# Reading a nanobody's interface with a Ralstonia protein

The starting design is a nanobody (VHH) set against a helical surface of the lysozyme inhibitor LprI N-terminal domain-containing protein from Ralstonia insidiosa. All structures and outcomes here come from computation, not from experiment.

Target sequence: MKEVWERNRLPTTTAQPAQQPSIDPWTAELARQADARIARQNAEAQTQQATIQRRSLNAGRCAELANDRNIITEWLRTAGSDADRARFRVLMQVNQSDLVRYGC

Starting nanobody: QVQLQESGGGLVQAGGSLRLSCAASGITFSKSLAAWYRQTPGKQRERIAIIFPRIPPTYVDSVKGRFTISRDDAKNTMYLQMNSLIPEDTAVYYCNLQGLIGGGLEEFWGRGTQVTVSS

Predicted starting complex, target first:
Amino acid sequence: MKEVWERNRLPTTTAQPAQQPSIDPWTAELARQADARIARQNAEAQTQQATIQRRSLNAGRCAELANDRNIITEWLRTAGSDADRARFRVLMQVNQSDLVRYGC
Amino acid sequence: QVQLQESGGGLVQAGGSLRLSCAASGITFSKSLAAWYRQTPGKQRERIAIIFPRIPPTYVDSVKGRFTISRDDAKNTMYLQMNSLIPEDTAVYYCNLQGLIGGGLEEFWGRGTQVTVSS
């Protein structure tokens, strides 16, 4: 069966054929899998771009929230009573909620 | 350079009211832990009211319902409204503030203002 290896040839030389049906089911399945992988990658890239744009729009607010978190962390570390420590934990929860709200 | 300046102390009759002010420069109240302390001769300073960013203030029992701490972020000034004053409230009142300066937590005190409540 000398023509088996000759039938594994891919589309011809210089032209990239646009979405034409392949001759065999194996090649069609590989194309579908490649398309699905590219679609997933594009969707993930769009999600990342939206996140970056939101952070850019809120950059000043996010910097303030990061500074506030540093302050609350120091108050938690140096708290002189359990009552004050509990209040600082509430402040940390508020700060965390704001970070989520502004996409930081 | 951080500075705290108290004002509004003085002599008042029992049952009267006073409002203390503490103006800050070089640091902001809205991002700081701020408090009023008082001291009588021969005793240690007592924290009587503390205001936190974004959560309700707290008070020692002896002043609850009579004293109210607040701040005005636009004026960078903290207040203590003292109502129904009694002779036991006679003390030097101090402004206290804790915040970050240059990445480290720092604590600052005012010079104090005298409050005298006559019977």

Numbering runs sequentially along each chain, without an antibody scheme. The binder's CDR1 loop places Leu33 against the target's Trp75 and Phe88. In CDR2, Phe52, Pro53, Ile55 and Thr58 together cover the target's Trp75, Arg87, Phe88 and Leu91. In CDR3, Leu100 lies on the target's Ile71 and Glu74, and Leu105 on its Trp75 and Thr78. The binder's Lys31, framework Arg47 and Arg54 form salt bridges with the target's Asp68, Asp84 and Asp98, respectively.

Each step changes the parent sequence, meaning the best design so far.

## The CDR3 and CDR2 contacts

Q: What happens when Q98R and L100K put positive charges into CDR3?

A: The modelled interface deteriorates. In the parent, Gln98 grazes the target's Trp75 and Leu100 rests on its Ile71 and Glu74. The variant has no reliable pose, so a nearby acid is evidently no guarantee that added positive charge helps. Both changes are dropped.

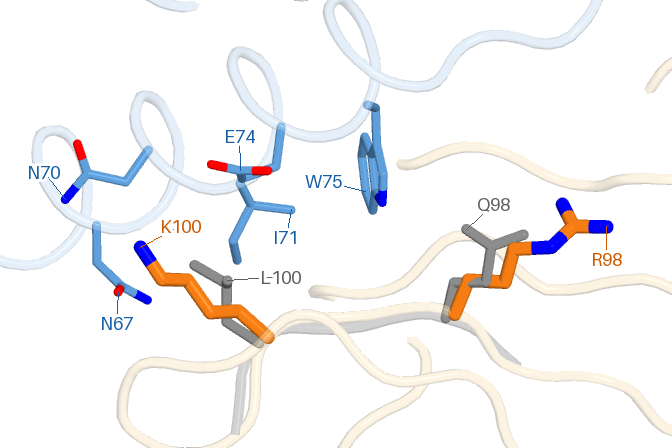
L100K and Q98R laid onto the earlier pose near target Ile71, Glu74 and Trp75, with old side chains gray, new ones orange and target residues blue. Dashes in these pictures mark polar contacts in a single prediction; a bond that most other predictions lack is treated as absent in the text.

Q: How do F52Y and T58L fare together in CDR2?

A: The predicted effect is about neutral. Phe52, which lies against the target's Arg87 and Phe88, gains a hydroxyl, while Thr58, also on Arg87, becomes nonpolar. The variant's placement is uncertain, so its contacts cannot be read, and the parent stays.

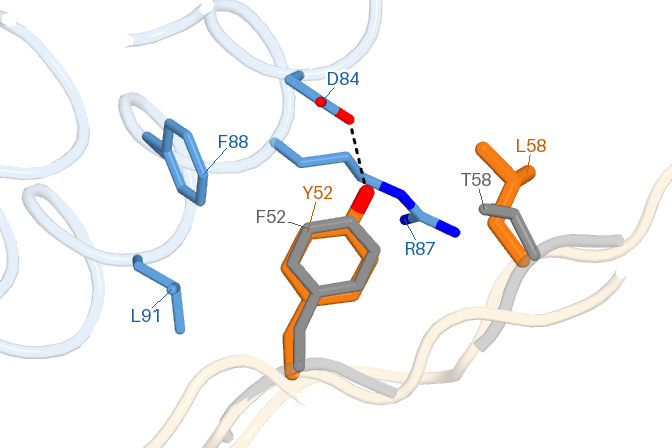
F52Y and T58L with target Asp84, Arg87, Phe88 and Leu91.

Q: What does L100Q do on its own?

A: Predicted affinity is higher, and this becomes the parent sequence. Gln100 retains leucine's packing on the target's Ile71, gives up Glu74 and hydrogen-bonds to Asn67. An amide on a short carbon stem plausibly suits this partly polar spot. Elsewhere, the binder's Pro53 now reaches the target's Leu91, and Arg54 reaches Leu91 and Val94.

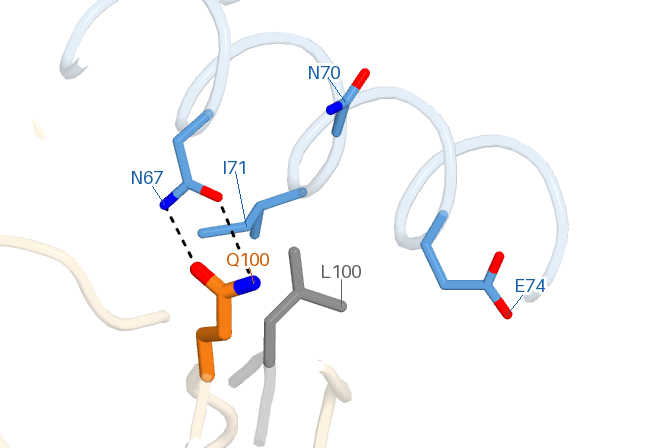
L100Q with target Asn67, Asn70, Ile71 and Glu74.

## In and around the aromatic patch

Q: Does it matter if L33I swaps leucine for its isomer in CDR1?

A: Yes, the modelled interface deteriorates sharply. Leu33 sits against the target's Trp75 and Phe88, and with isoleucine no dependable pose emerges. Size and hydrophobicity are essentially unchanged, which suggests that exact shape matters here. Leu33 stays.

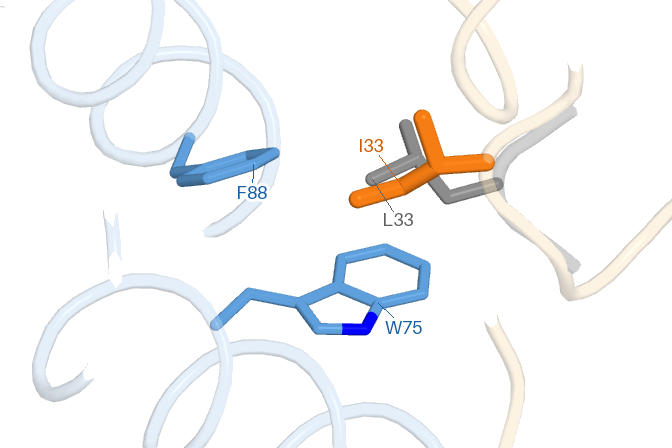
L33I with target Trp75 and Phe88.

Q: What follows from P56R in CDR2 with L105F in CDR3?

A: The calculation strongly disfavors the pair, and it is discarded. In the parent, Pro56 makes a backbone hydrogen bond to the target's Arg87, and Leu105 now leans on Glu74 and Trp75. The variant cannot be placed with confidence. Arginine might repel Arg87, or phenylalanine might crowd its neighbors.

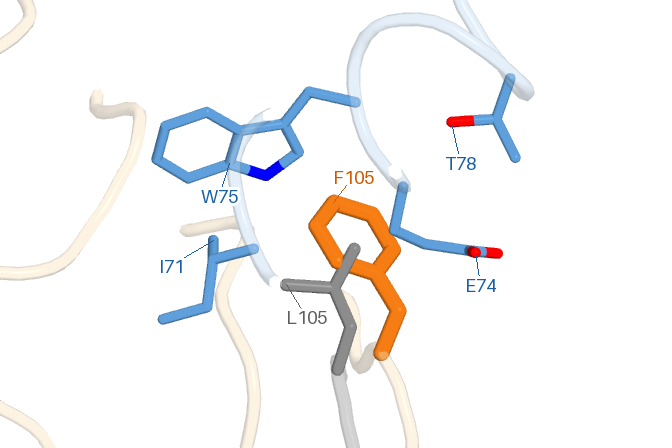
L105F laid onto the earlier pose, with target Ile71, Glu74, Trp75 and Thr78.

Q: Pro57 in CDR2 has no lasting contact with the target, so what does P57Y bring?

A: The predicted effect is strongly negative, and the proline stays. Contacts do not explain this, as there are none to lose and the variant's pose is unresolved. Proline restricts the backbone, so it may hold the loop in shape.

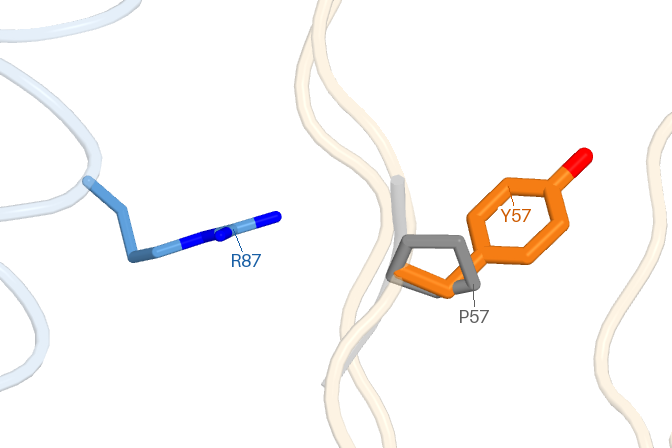
P57Y laid onto the earlier pose, with target Arg87.

Q: And S32F, which puts an aromatic ring into CDR1?

A: Predicted affinity is much lower. Ser32 only brushes the target's Trp75. A ring could in principle stack on tryptophan, but no convincing pose appears, perhaps because there is too little room. Serine is retained.

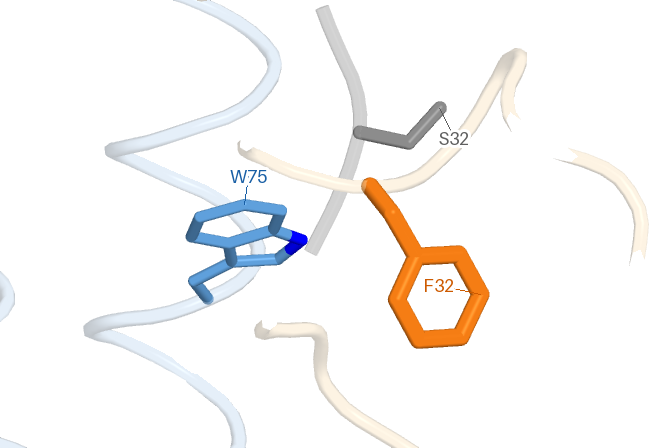
S32F with target Trp75.

## Salt bridges and loop side chains

Q: What comes of combining K31R with R54L?

A: The combination is computed to be highly unfavorable and is set aside. Lys31 pairs with the target's Asp68, while Arg54 pairs with Asp98 and lies along Leu91 and Val94. Arginine preserves the charge at 31, but leucine cannot form a salt bridge at 54. That loss is a plausible cause, though it is not isolated and the variant's pose is uncertain.

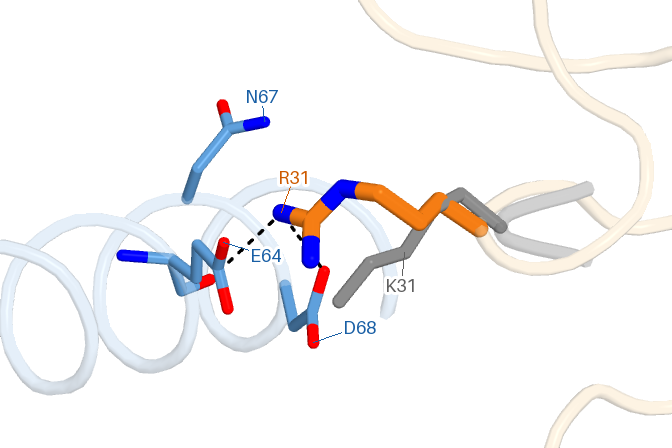
K31R with target Glu64, Asn67 and Asp68.

Q: How does the design respond to F52Y, I55S and L105S?

A: The modelled interface deteriorates greatly, so none is kept. Phe52 and Ile55 cover the target's Arg87, Phe88 and Leu91 between them, and Leu105 covers Glu74 and Trp75. The variant finds no clear placement. Because F52Y appeared earlier in a neutral pair, suspicion falls on the serines, which remove nonpolar surface.

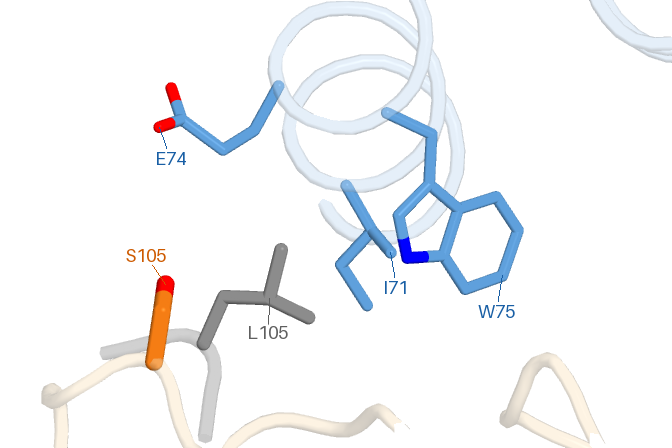
L105S laid onto the earlier pose, with target Ile71, Glu74 and Trp75.

Q: What about I55L with Q98N, both chemically conservative?

A: Here the predicted effect is strongly negative, and the parent stands. Ile55 nestles against the target's Arg87 and Leu91, and Gln98 skims Trp75. One change moves a branch and the other shortens an amide side chain. With no trustworthy pose, the contacts cannot explain so large a drop.

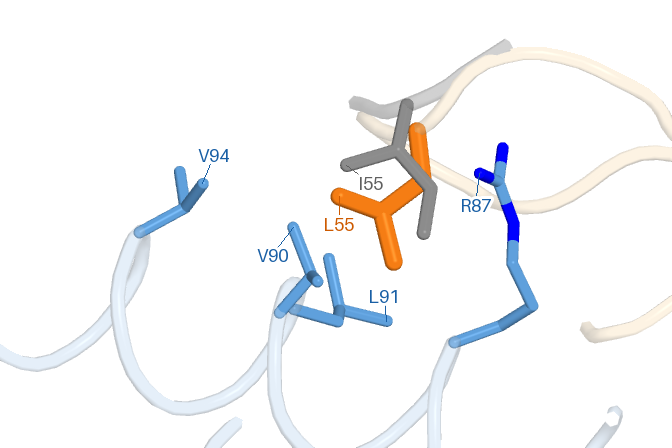
I55L laid onto the earlier pose, with target Arg87, Val90, Leu91 and Val94.

Q: What does P57I do at the position where tyrosine was tried?

A: It too is heavily disfavored by the calculation, with no settled pose, and is dropped. An aromatic and an aliphatic replacement now fare alike, supporting the inference that Pro57 matters for loop shape.

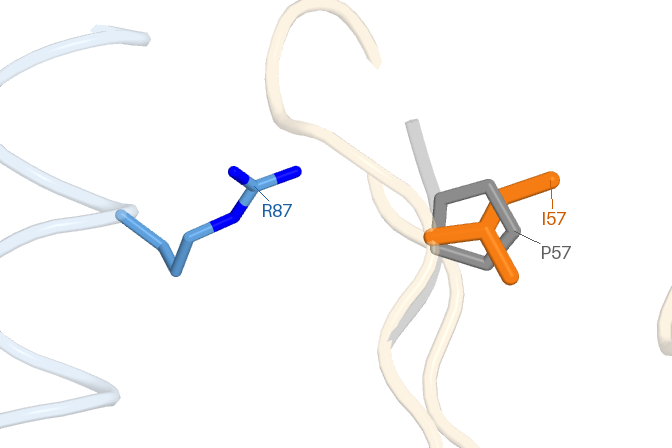
P57I laid onto the earlier pose, with target Arg87.

Q: What is the effect of S30R in CDR1 with T58E in CDR2?

A: The modelled interface improves, and both changes enter the parent sequence. Glu58 lies against the target's Arg87, as threonine did, and adds a salt bridge to it. Arg30 lightly touches the target's Glu64, where serine had no steady contact. Each brings a complementary charge, so the credit cannot be assigned to either alone.

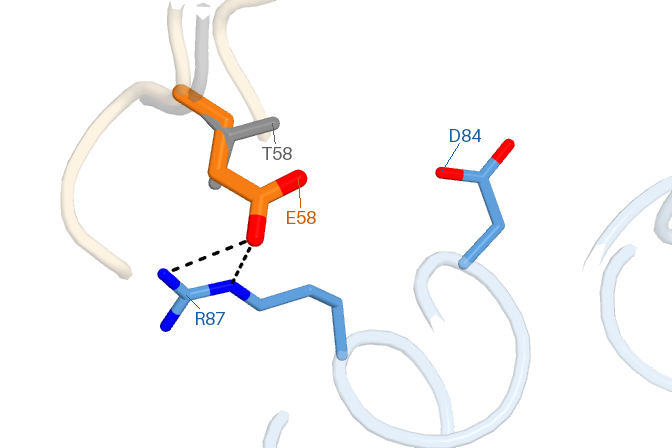
T58E with target Asp84 and Arg87.

## The surface around the target's Trp75

Q: How does L33P fare?

A: Predicted affinity falls steeply, and Leu33 stays. Its packing on the target's Trp75 and Phe88 gives way to an uncertain pose. Proline lacks a backbone NH and restricts the chain, so it may distort the site that faces these rings.

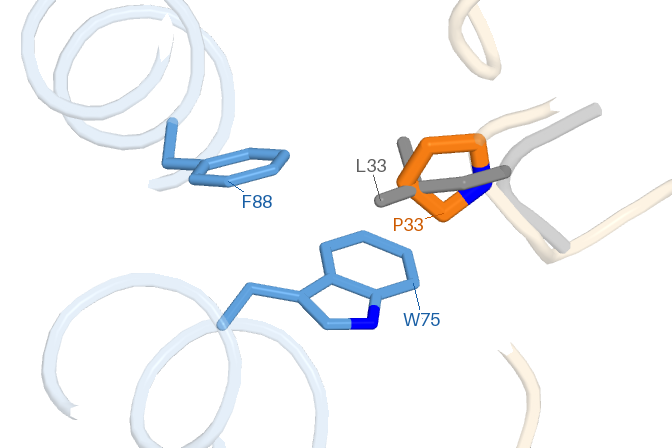
L33P with target Trp75 and Phe88.

Q: What happens when L105V shortens a CDR3 side chain?

A: The calculation favors it, and it is carried forward. Leu105 touched the target's Glu74 and Trp75, whereas Val105 touches Ile71 and Glu74. The binder's Phe52 also gains contact with the target's Leu91. A compact nonpolar group may let the binder settle more comfortably against the helices.

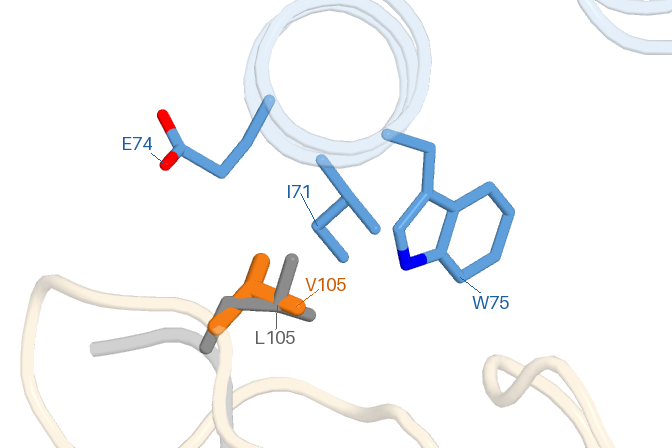
L105V with target Ile71, Glu74 and Trp75.

Q: With the target's Glu74 close by, what does V105R do?

A: It is computed to be very unfavorable, so valine remains. Val105 fits against Ile71 and Glu74, but the arginine variant has no credible pose. A long, charged side chain probably suits this packing site poorly, despite the neighboring acid.

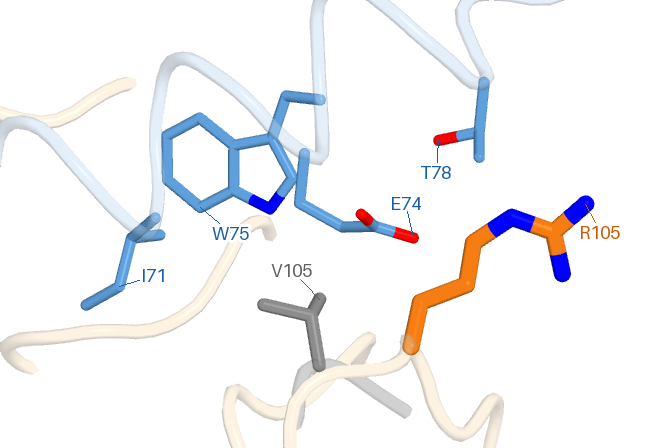
V105R with target Ile71, Glu74, Trp75 and Thr78.

Q: What does Q98N do alone?

A: Predicted affinity is essentially unchanged, and the parent is kept. Asn98 hydrogen-bonds to the target's Trp75, which glutamine scarcely touched, while the binder's Phe52 loses contact with the target's Leu91. The gain and loss may offset each other.

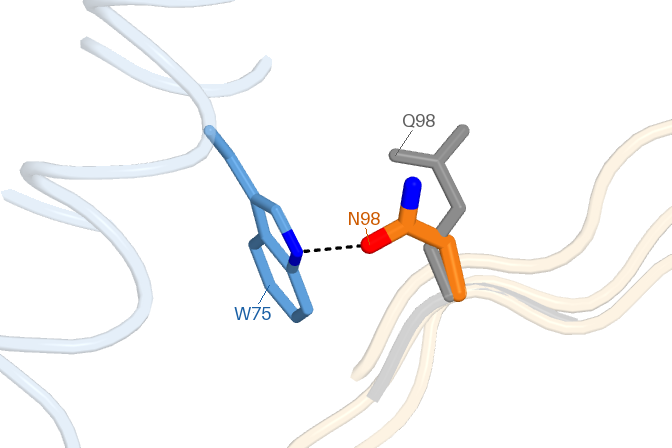
Q98N with target Trp75.

Q: What results from making L33V, I55L and Q98N together?

A: The predicted effect is positive, and all three are adopted. Val33 maintains contact with the target's Trp75 and Phe88, Leu55 maintains it with Arg87 and Leu91, and Asn98 hydrogen-bonds to Trp75. The binder's Val105 now reaches Trp75 too, and Phe52 trades Leu91 for the target's Asp84.

I55L with Q98N was strongly disfavored earlier, so context matters. The smaller Val33 may make room, but the parent has also acquired S30R, T58E and L105V since then. Valine branches as isoleucine does, so branching alone cannot explain the L33I result.

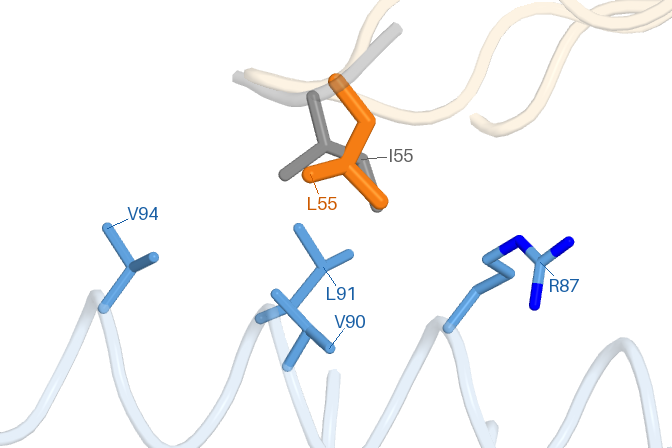
I55L with target Arg87, Val90, Leu91 and Val94.

## The whole interface

This last variant is the best overall. It carries S30R, L33V, I55L, T58E, Q98N, L100Q and L105V, and the calculation favors it greatly over the start, with a confidently predicted interface.

Final nanobody: QVQLQESGGGLVQAGGSLRLSCAASGITFRKSVAAWYRQTPGKQRERIAIIFPRLPPEYVDSVKGRFTISRDDAKNTMYLQMNSLIPEDTAVYYCNLNGQIGGGVEEFWGRGTQVTVSS

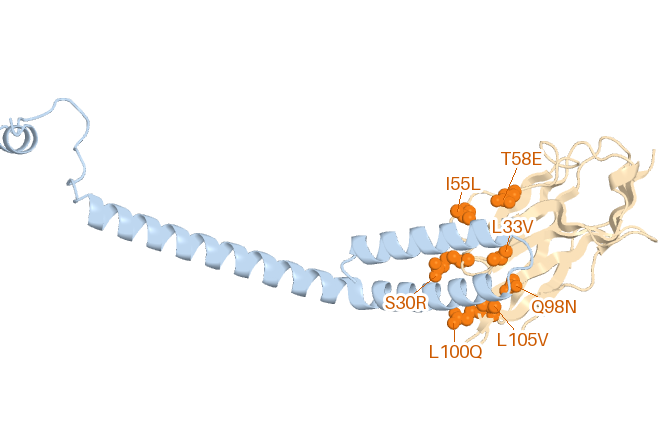
The final complex, with the target pale blue, the binder pale orange and side chains that differ from the start as orange spheres.

The predictions favor a closely fitted nonpolar center over the target's Ile71, Trp75, Phe88 and Leu91. In the binder, that means compact valines at 33 and 105, an aromatic ring at 52, proline at 53 and an aliphatic side chain at 55. Neutral amides supply hydrogen bonds, Gln100 to the target's Asn67 and Asn98 to its Trp75.

Around that center, the favored design matches charges. The binder's Arg30 pairs with the target's Glu64, Lys31 with Glu64 and Asp68, Arg47 with Asp84, Arg54 with Asp98, and Glu58 with Arg87.

The predictions argue against replacing Pro57, a bulky ring at 32, isoleucine or proline at 33, and arginine at 105. Less certainly, since these come only from combined changes, they discourage serine at 55 or 105, positive charges at 98 and 100, P56R, L105F and removing the charge at 54.